User: Which surface of the target, a Band 7 domain-containing protein from Pentapetalae, does this minibinder cover?

Target: MGNLFCCVQVDQSTVAIREQFGKFDEVLEPGCHCLPWFLGKQVAGYLSLRVQQLDVRCETKTKDNVFVTVVASIQYRALAERANDAFYKLSNTRGQIQAYVFDVIRASVPKLLLDDTFEQKNDIAKTVENELEKAMSHYGYEIVQTLIVDIEPDEHVKRAMNEINAAARMRVAATEKAEAEKILQIKRAEV

Starting binder: HHNEEEYRRILPELVAIARRFRRDRLREKRAEGGTEEDDRIIEQNFRALVRIARRTLRELLAAQ

Structure prediction before any mutation:
């Protein structure tokens, strides 16, 4: 195989999609391959097998009607054995992942009070991962990891919530101390 | 002890924090040329903070 037959080199962690007369022919693995132009063979494109990361920002409301921004980080990759599906069936992989993430988050977060969302981050992440894996496996992708990076209300609301929680703890503690002192005074009077 | 008496005594102090939030946010949004939608969002957030205050206080008192 020489330059007269158009050899192609496929880089590591990549596959090439070869077509013959516009029809899918073969997935070319890393290495040197023959591309006989006189048989109508050409490379239609390349597909990276490297892990890719997509951050998705989703706005939704909690059960107690507080607007929150959920930030999810999705790591995904095309499977070499399914490169045909990954190349031809899905033109906007990032958009498809984002749509599924939106769907799951908007179904999950409204069932939770704001205070509970921080405790259930991992459960939400697992639900998103499961739904993405089901959906993306049809297109020749696998989901490597799904994380909920953050669930944040507006900064003003977060600050007020923290102030309320702190004040509640202080007032309850002060009440317990005052009641304990009252009991001690009663006992001293009785002795 | 009387948890309901303590709840009724303490809760207004927590709700006052939520009222200050609402007042300050409304003032800020009007200075920025805020809309009726901004006011509605602030009112919803205020009601959520009141709900959080009620829940937090009941949980703390029940833990006695």
């Amino acid at each position: 195989m020489g330059n007269l037959f158009c050899c192609v080199q496929v880089d590591q962690s990549t596959v090439a999609i070869r077509e013959q007369f516009g029809k899918f022919d073969e997935v070319l693995e890393p290495g040197c391959h023959c591309l006989p132009w006189f048989l109508g063979k050409q490379v239609a494109g390349y597909l990276s097998l490297r892990v890719q990361q997509l951050d998705v920002r989703c706005e939704t409301k909690t059960k107690d009607n507080v607007f929150v921004t959920v930030v999810a980080s999705i790591q995904y990759r095309a499977l070499a054995e399914r490169a045909n599906d990954a190349f031809y069936k899905l033109s906007n992989t990032r958009g498809q992942i984002q749509a599924y993430v939106f769907d799951v988050i908007r179904a999950s977060v409204p069932k939770l009070l704001l205070d509970d969302t921080f405790e259930q981050k991992n459960d939400i992440a697992k639900t998103v991962e499961n739904e993405l894996e089901k959906a993306m496996s049809h297109y020749g992708y696998e989901i490597v990891q799904t994380l909920i990076v953050d669930i944040e209300p507006d900064e003003h609301v977060k600050r007020a919530m923290n102030e309320i929680n702190a004040a509640a703890r202080m007032r309850v503690a002060a009440t317990e101390k005052a009641e304990a002192e009252k009991i001690l005074q009663i006992k001293r009077a009785e002795v | 002890h009387h948890n309901e008496e303590e709840y009724r005594r303490i809760l207004p102090e927590l709700v006052a924090i939520a009222r200050r939030f609402r007042r300050d946010r409304l003032r800020e949004k009007r200075a920025e040329g805020g809309t009726e939608e901004d006011d509605r969002i602030i009112e919803q957030n205020f009601r959520a903070l009141v709900r959080i205050a009620r829940r937090t206080l009941r949980e703390l008192l029940a833990a006695q």

Expert: Its two helices lie along the target's helical stretch from His156 to Glu176, also reaching the target's Asp64 and Asp116. All structures and binding outcomes here are computed, not measured.

User: Should I prioritize a binder with Asn45→Ile and Leu49→Asp?

Expert: No, predicted binding falls sharply. In the second helix, Asn45 touches target Val157, while Leu49 nestles against target Ala160, Met161 and Ile164. The variant has no reliable pose, but burying a charge in that nonpolar patch is plausibly costly.

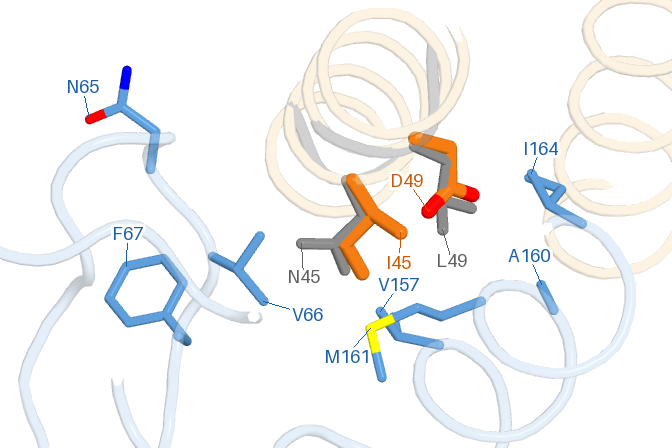
Asn45→Ile and Leu49→Asp overlaid on the earlier pose near target Val157, Met161 and Ile164, with old side chains gray, new ones orange and target residues blue. Throughout, dashed lines are the polar contacts of just the one model drawn; some don't hold up in repeat predictions, and the text doesn't count them.

User: With Glu13→Asp and Glu59→Lys, does the binder hold on differently?

Expert: Yes, it is predicted to hold better. Asp13, in the first helix, keeps the salt bridge to target Arg171. Glu59 has no stable partner, whereas Lys59 pairs with target Glu119. That new charge pair may help, though neither mutation is tested alone. Both carry forward.

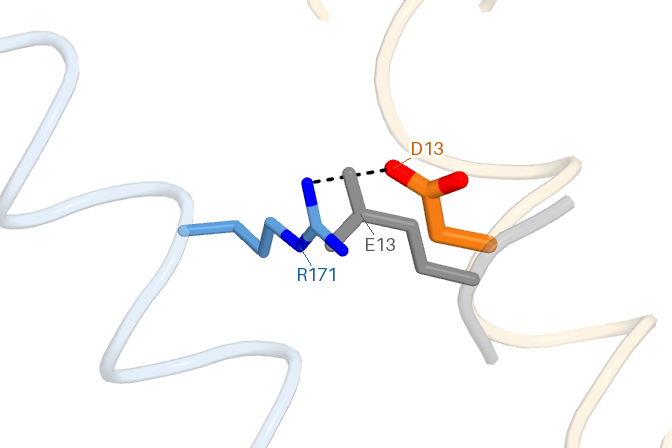
Glu13→Asp beside target Arg171.

User: Relative to the running best, is Leu49→Ile with Arg55→Tyr tighter or looser?

Expert: Looser, in the model. Branched Ile49 trades target Met161 and Ile164 for Val157. Uncharged Tyr55 still touches target Asp115 but gives up arginine's salt bridges to target Asp115, Asp116 and Glu119. Either loss could matter.

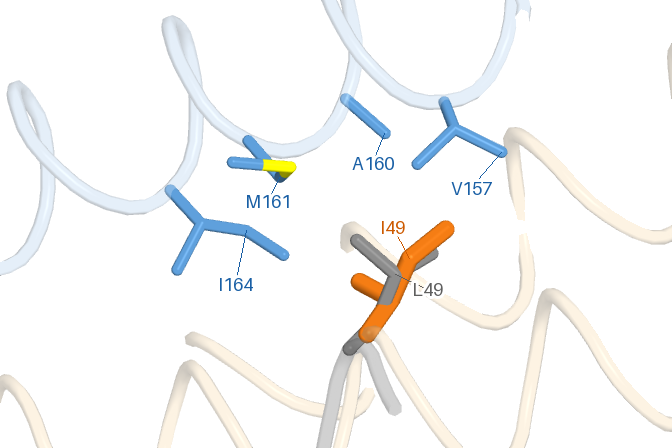
Leu49→Ile near target Val157, Ala160, Met161 and Ile164.

User: Is Leu14→Tyr with Arg55→His worth making?

Expert: No, expected binding drops steeply. Tyr14 meets the same target residues as leucine, Ala167 and Ala168, with more bulk. His55 hydrogen-bonds to target Glu119 but forms no salt bridges, probably a poor exchange on this acidic patch.

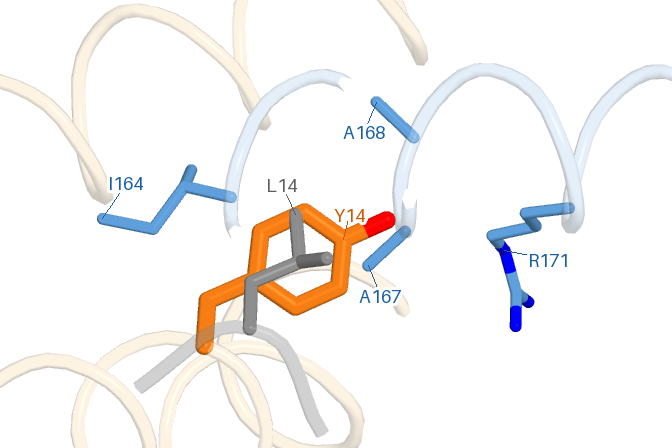
Leu14→Tyr beside target Ala167 and Ala168.

User: Does swapping in Arg20→Asn and Leu49→Gln change the hold?

Expert: Yes, the predicted hold weakens. Short, neutral Asn20 loses the salt bridge to target Glu163. Polar Gln49 keeps only target Ala160 of leucine's partners, so both charge pairing and nonpolar packing may suffer.

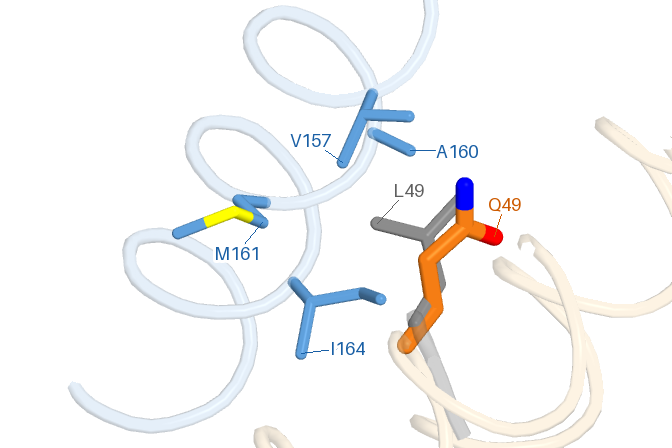
Leu49→Gln near target Ala160, Met161 and Ile164.

User: Is the Asn45→His, Leu61→Ala variant tighter or looser?

Expert: Tighter, by prediction. His45 keeps target Val157, adds packing against target Asn65 and Val66, and hydrogen-bonds to that Asn65's backbone. Ala61 lets go of target Val172. The ring's wider reach seems the likelier benefit, but the mutations come together. Both join the running best.

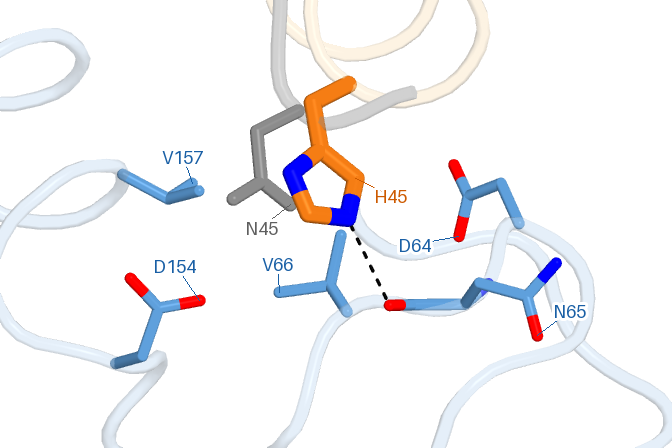
Asn45→His among target Asn65, Val66 and Val157.

User: Should Glu28→Asp with His45→Ile be a priority?

Expert: No, computed binding declines. Glu28 only grazes target His156, and Asp28 has no lasting contact. Ile45 touches just target Val66, and its side chain cannot hydrogen-bond, which fits the idea that histidine's polar ring is useful here.

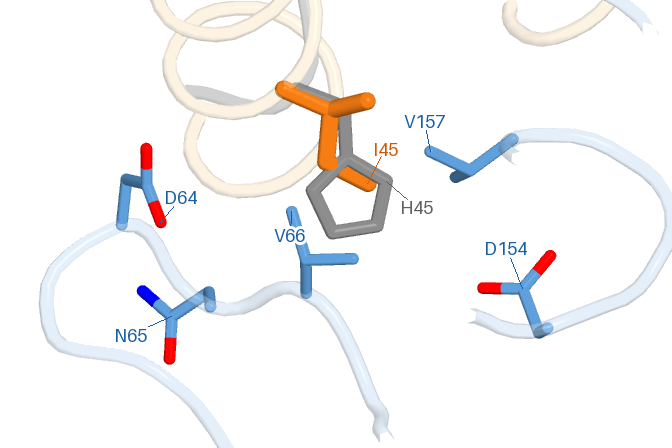
His45→Ile near target Asn65, Val66 and Val157.

User: Would Ala48→Ile and Leu49→Ala alter the grip?

Expert: Yes, the modelled grip is much weaker. Ile48 rests against target Asp64, which Ala48 only brushes. Ala49 scarcely reaches target Ile164 and loses leucine's other partners, probably leaving the nonpolar patch underfilled.

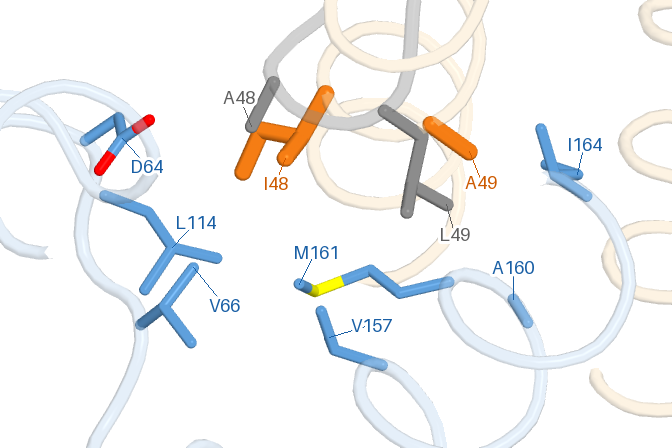
Ala48→Ile and Leu49→Ala near target Asp64, Met161 and Ile164.

User: How does Arg51→Leu with Leu60→Trp compare with the running best?

Expert: It is predicted to be far looser. Leu51 keeps target Leu113 but forfeits salt bridges to target Asp64 and Asp115. Trp60 retains target Arg169 and Val172 while losing Ala168. Lost charge, added bulk or both could be responsible.

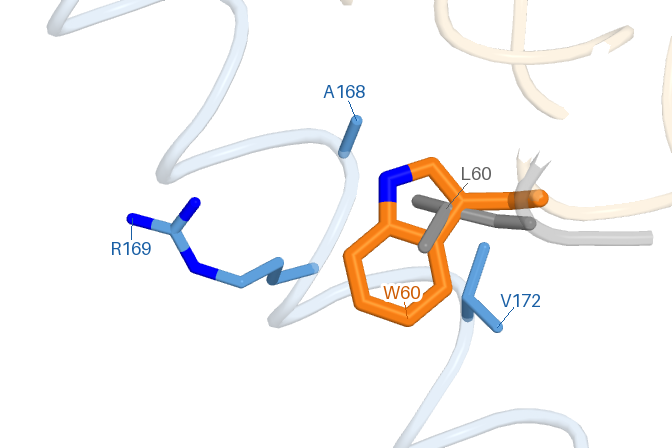
Leu60→Trp near target Ala168, Arg169 and Val172.

User: Should I prioritize Phe21→Met with Arg25→Leu?

Expert: No, predicted binding falls a long way. In the running best, Phe21 lies against target His156, Val157 and Ala160, and Arg25 hydrogen-bonds to that histidine. Removing both the ring and the hydrogen-bond donor may unseat this end, though the variant's pose is too uncertain to say.

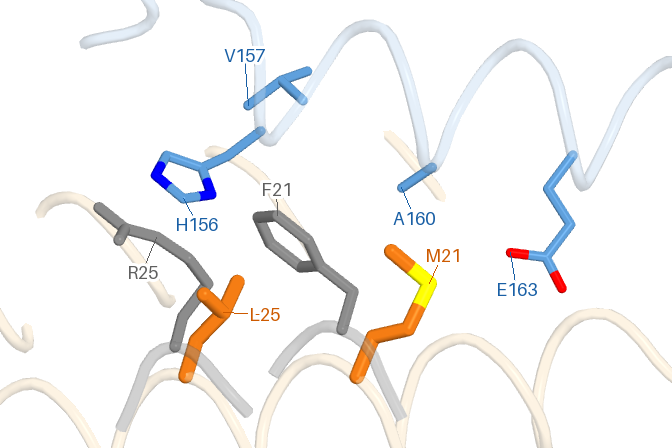
Phe21→Met and Arg25→Leu overlaid on the earlier pose near target His156, Val157 and Ala160.

User: What happens to the hold with Phe21→Trp and Leu49→Phe?

Expert: The expected hold is far poorer. Both original side chains meet target Ala160, and larger replacements might crowd each other there. No dependable pose emerges, so this remains an inference.

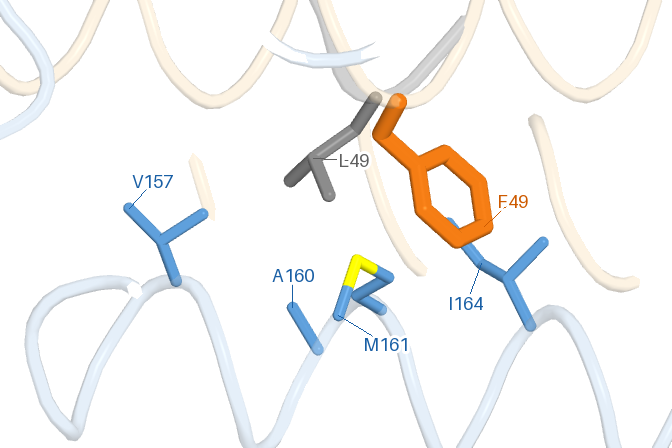
Leu49→Phe overlaid on the earlier pose near target Ala160, Met161 and Ile164.

User: Is Arg20→Tyr with Arg25→Asn tighter or looser?

Expert: Much looser, as modelled. Tyr20 finds no steady partner in place of the salt bridge to target Glu163. Asn25 touches target His156 without the hydrogen bond. Arginine's reach and polar tip may matter at both positions.

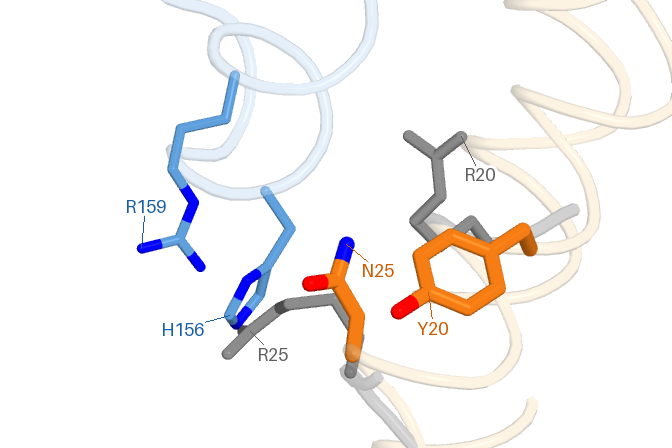
Arg20→Tyr and Arg25→Asn near target His156 and Arg159, with the old binder overlaid on the new pose.

User: Is there reason to favor Glu6→Gln with Leu60→Val?

Expert: Not particularly; predicted binding is about unchanged, so the running best stays. Gln6 touches target Thr175 as glutamate does. Val60 keeps target Arg169 and Val172 but loses Ala168, suggesting that losing this contact does not by itself explain the Trp60 variant's result.

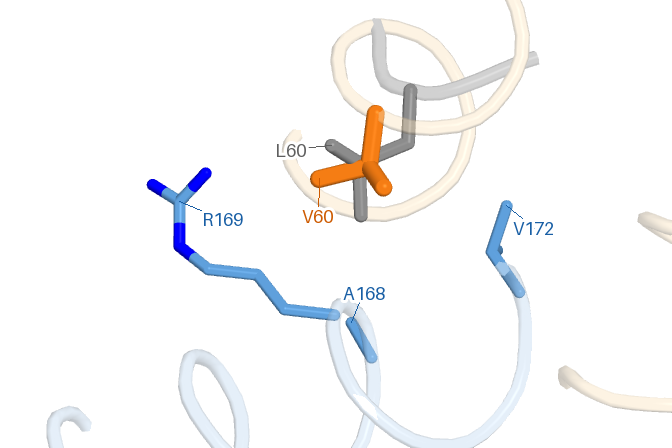
Leu60→Val near target Ala168, Arg169 and Val172.

User: Do Arg25→Leu and Ala63→Gln affect the hold?

Expert: Yes, the computed hold weakens. Leu25 still touches target His156 but cannot hydrogen-bond through its side chain. Position 63 has no steady target contact either way, so the lost bond is the likelier cause, although binder Gln44 also loses its contacts with target Asp64 and Asn65.

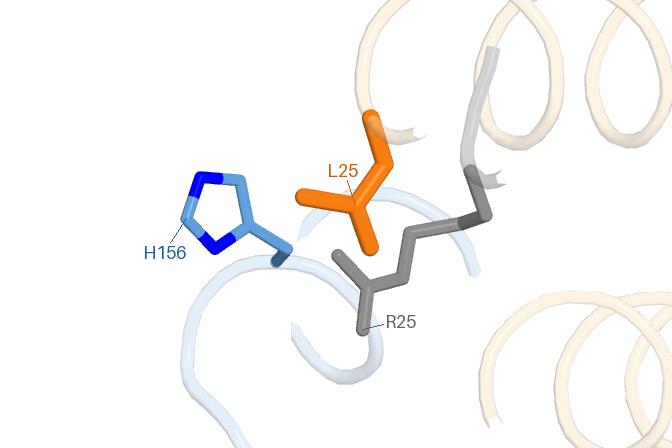
Arg25→Leu beside target His156.

User: Is Val15→Ile with Thr56→Lys tighter or looser than the running best?

Expert: Neither; predicted affinity roughly matches, and neither mutation is kept. Position 15 makes no stable target contact. Lys56 still touches target Asn165 but loses threonine's hydrogen bond and sits near the like charge of target Arg169. The contacts don't explain why this costs so little.

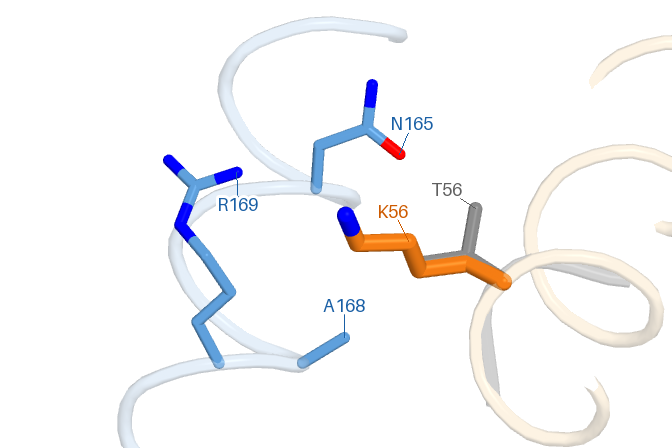
Thr56→Lys near target Asn165 and Arg169.

User: Which design is best overall?

Expert: The one carrying Glu13→Asp, Asn45→His, Glu59→Lys and Leu61→Ala. It is predicted to bind far better than the start, with a confidently modelled interface.

Final binder: HHNEEEYRRILPDLVAIARRFRRDRLREKRAEGGTEEDDRIIEQHFRALVRIARRTLRKLAAAQ

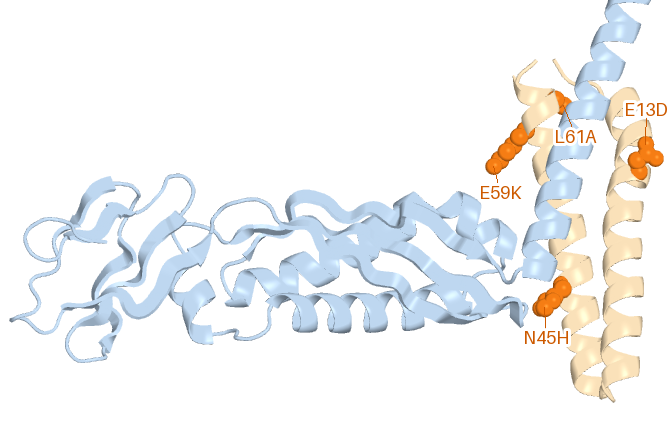
The final complex, with the target pale blue, the binder pale orange and the changed side chains as orange spheres.

User: What does this target want from a binder?

Expert: The predictions favor a closely fitted nonpolar core: binder Leu49 against target Ala160, Met161 and Ile164, Phe21 against target His156 and Val157, and Leu14 over target Ala167 and Ala168.

Around it, they favor complementary charges: binder Arg51, Arg55 and Lys59 facing target Asp64, Asp115, Asp116 and Glu119, Arg20 facing target Glu163, and Asp13 facing target Arg171. Hydrogen bonds from binder His45 to the target's Asn65 backbone and from Arg25 to target His156 also appear useful. Binder positions 6, 15, 56 and 61 seem more forgiving, and position 60 accepts valine.

They argue against making position 49 polar, smaller, bulkier or branched near the backbone, enlarging the other core residues, or replacing those arginines with neutral side chains. Since every variant pairs two mutations, each single-position preference remains an inference.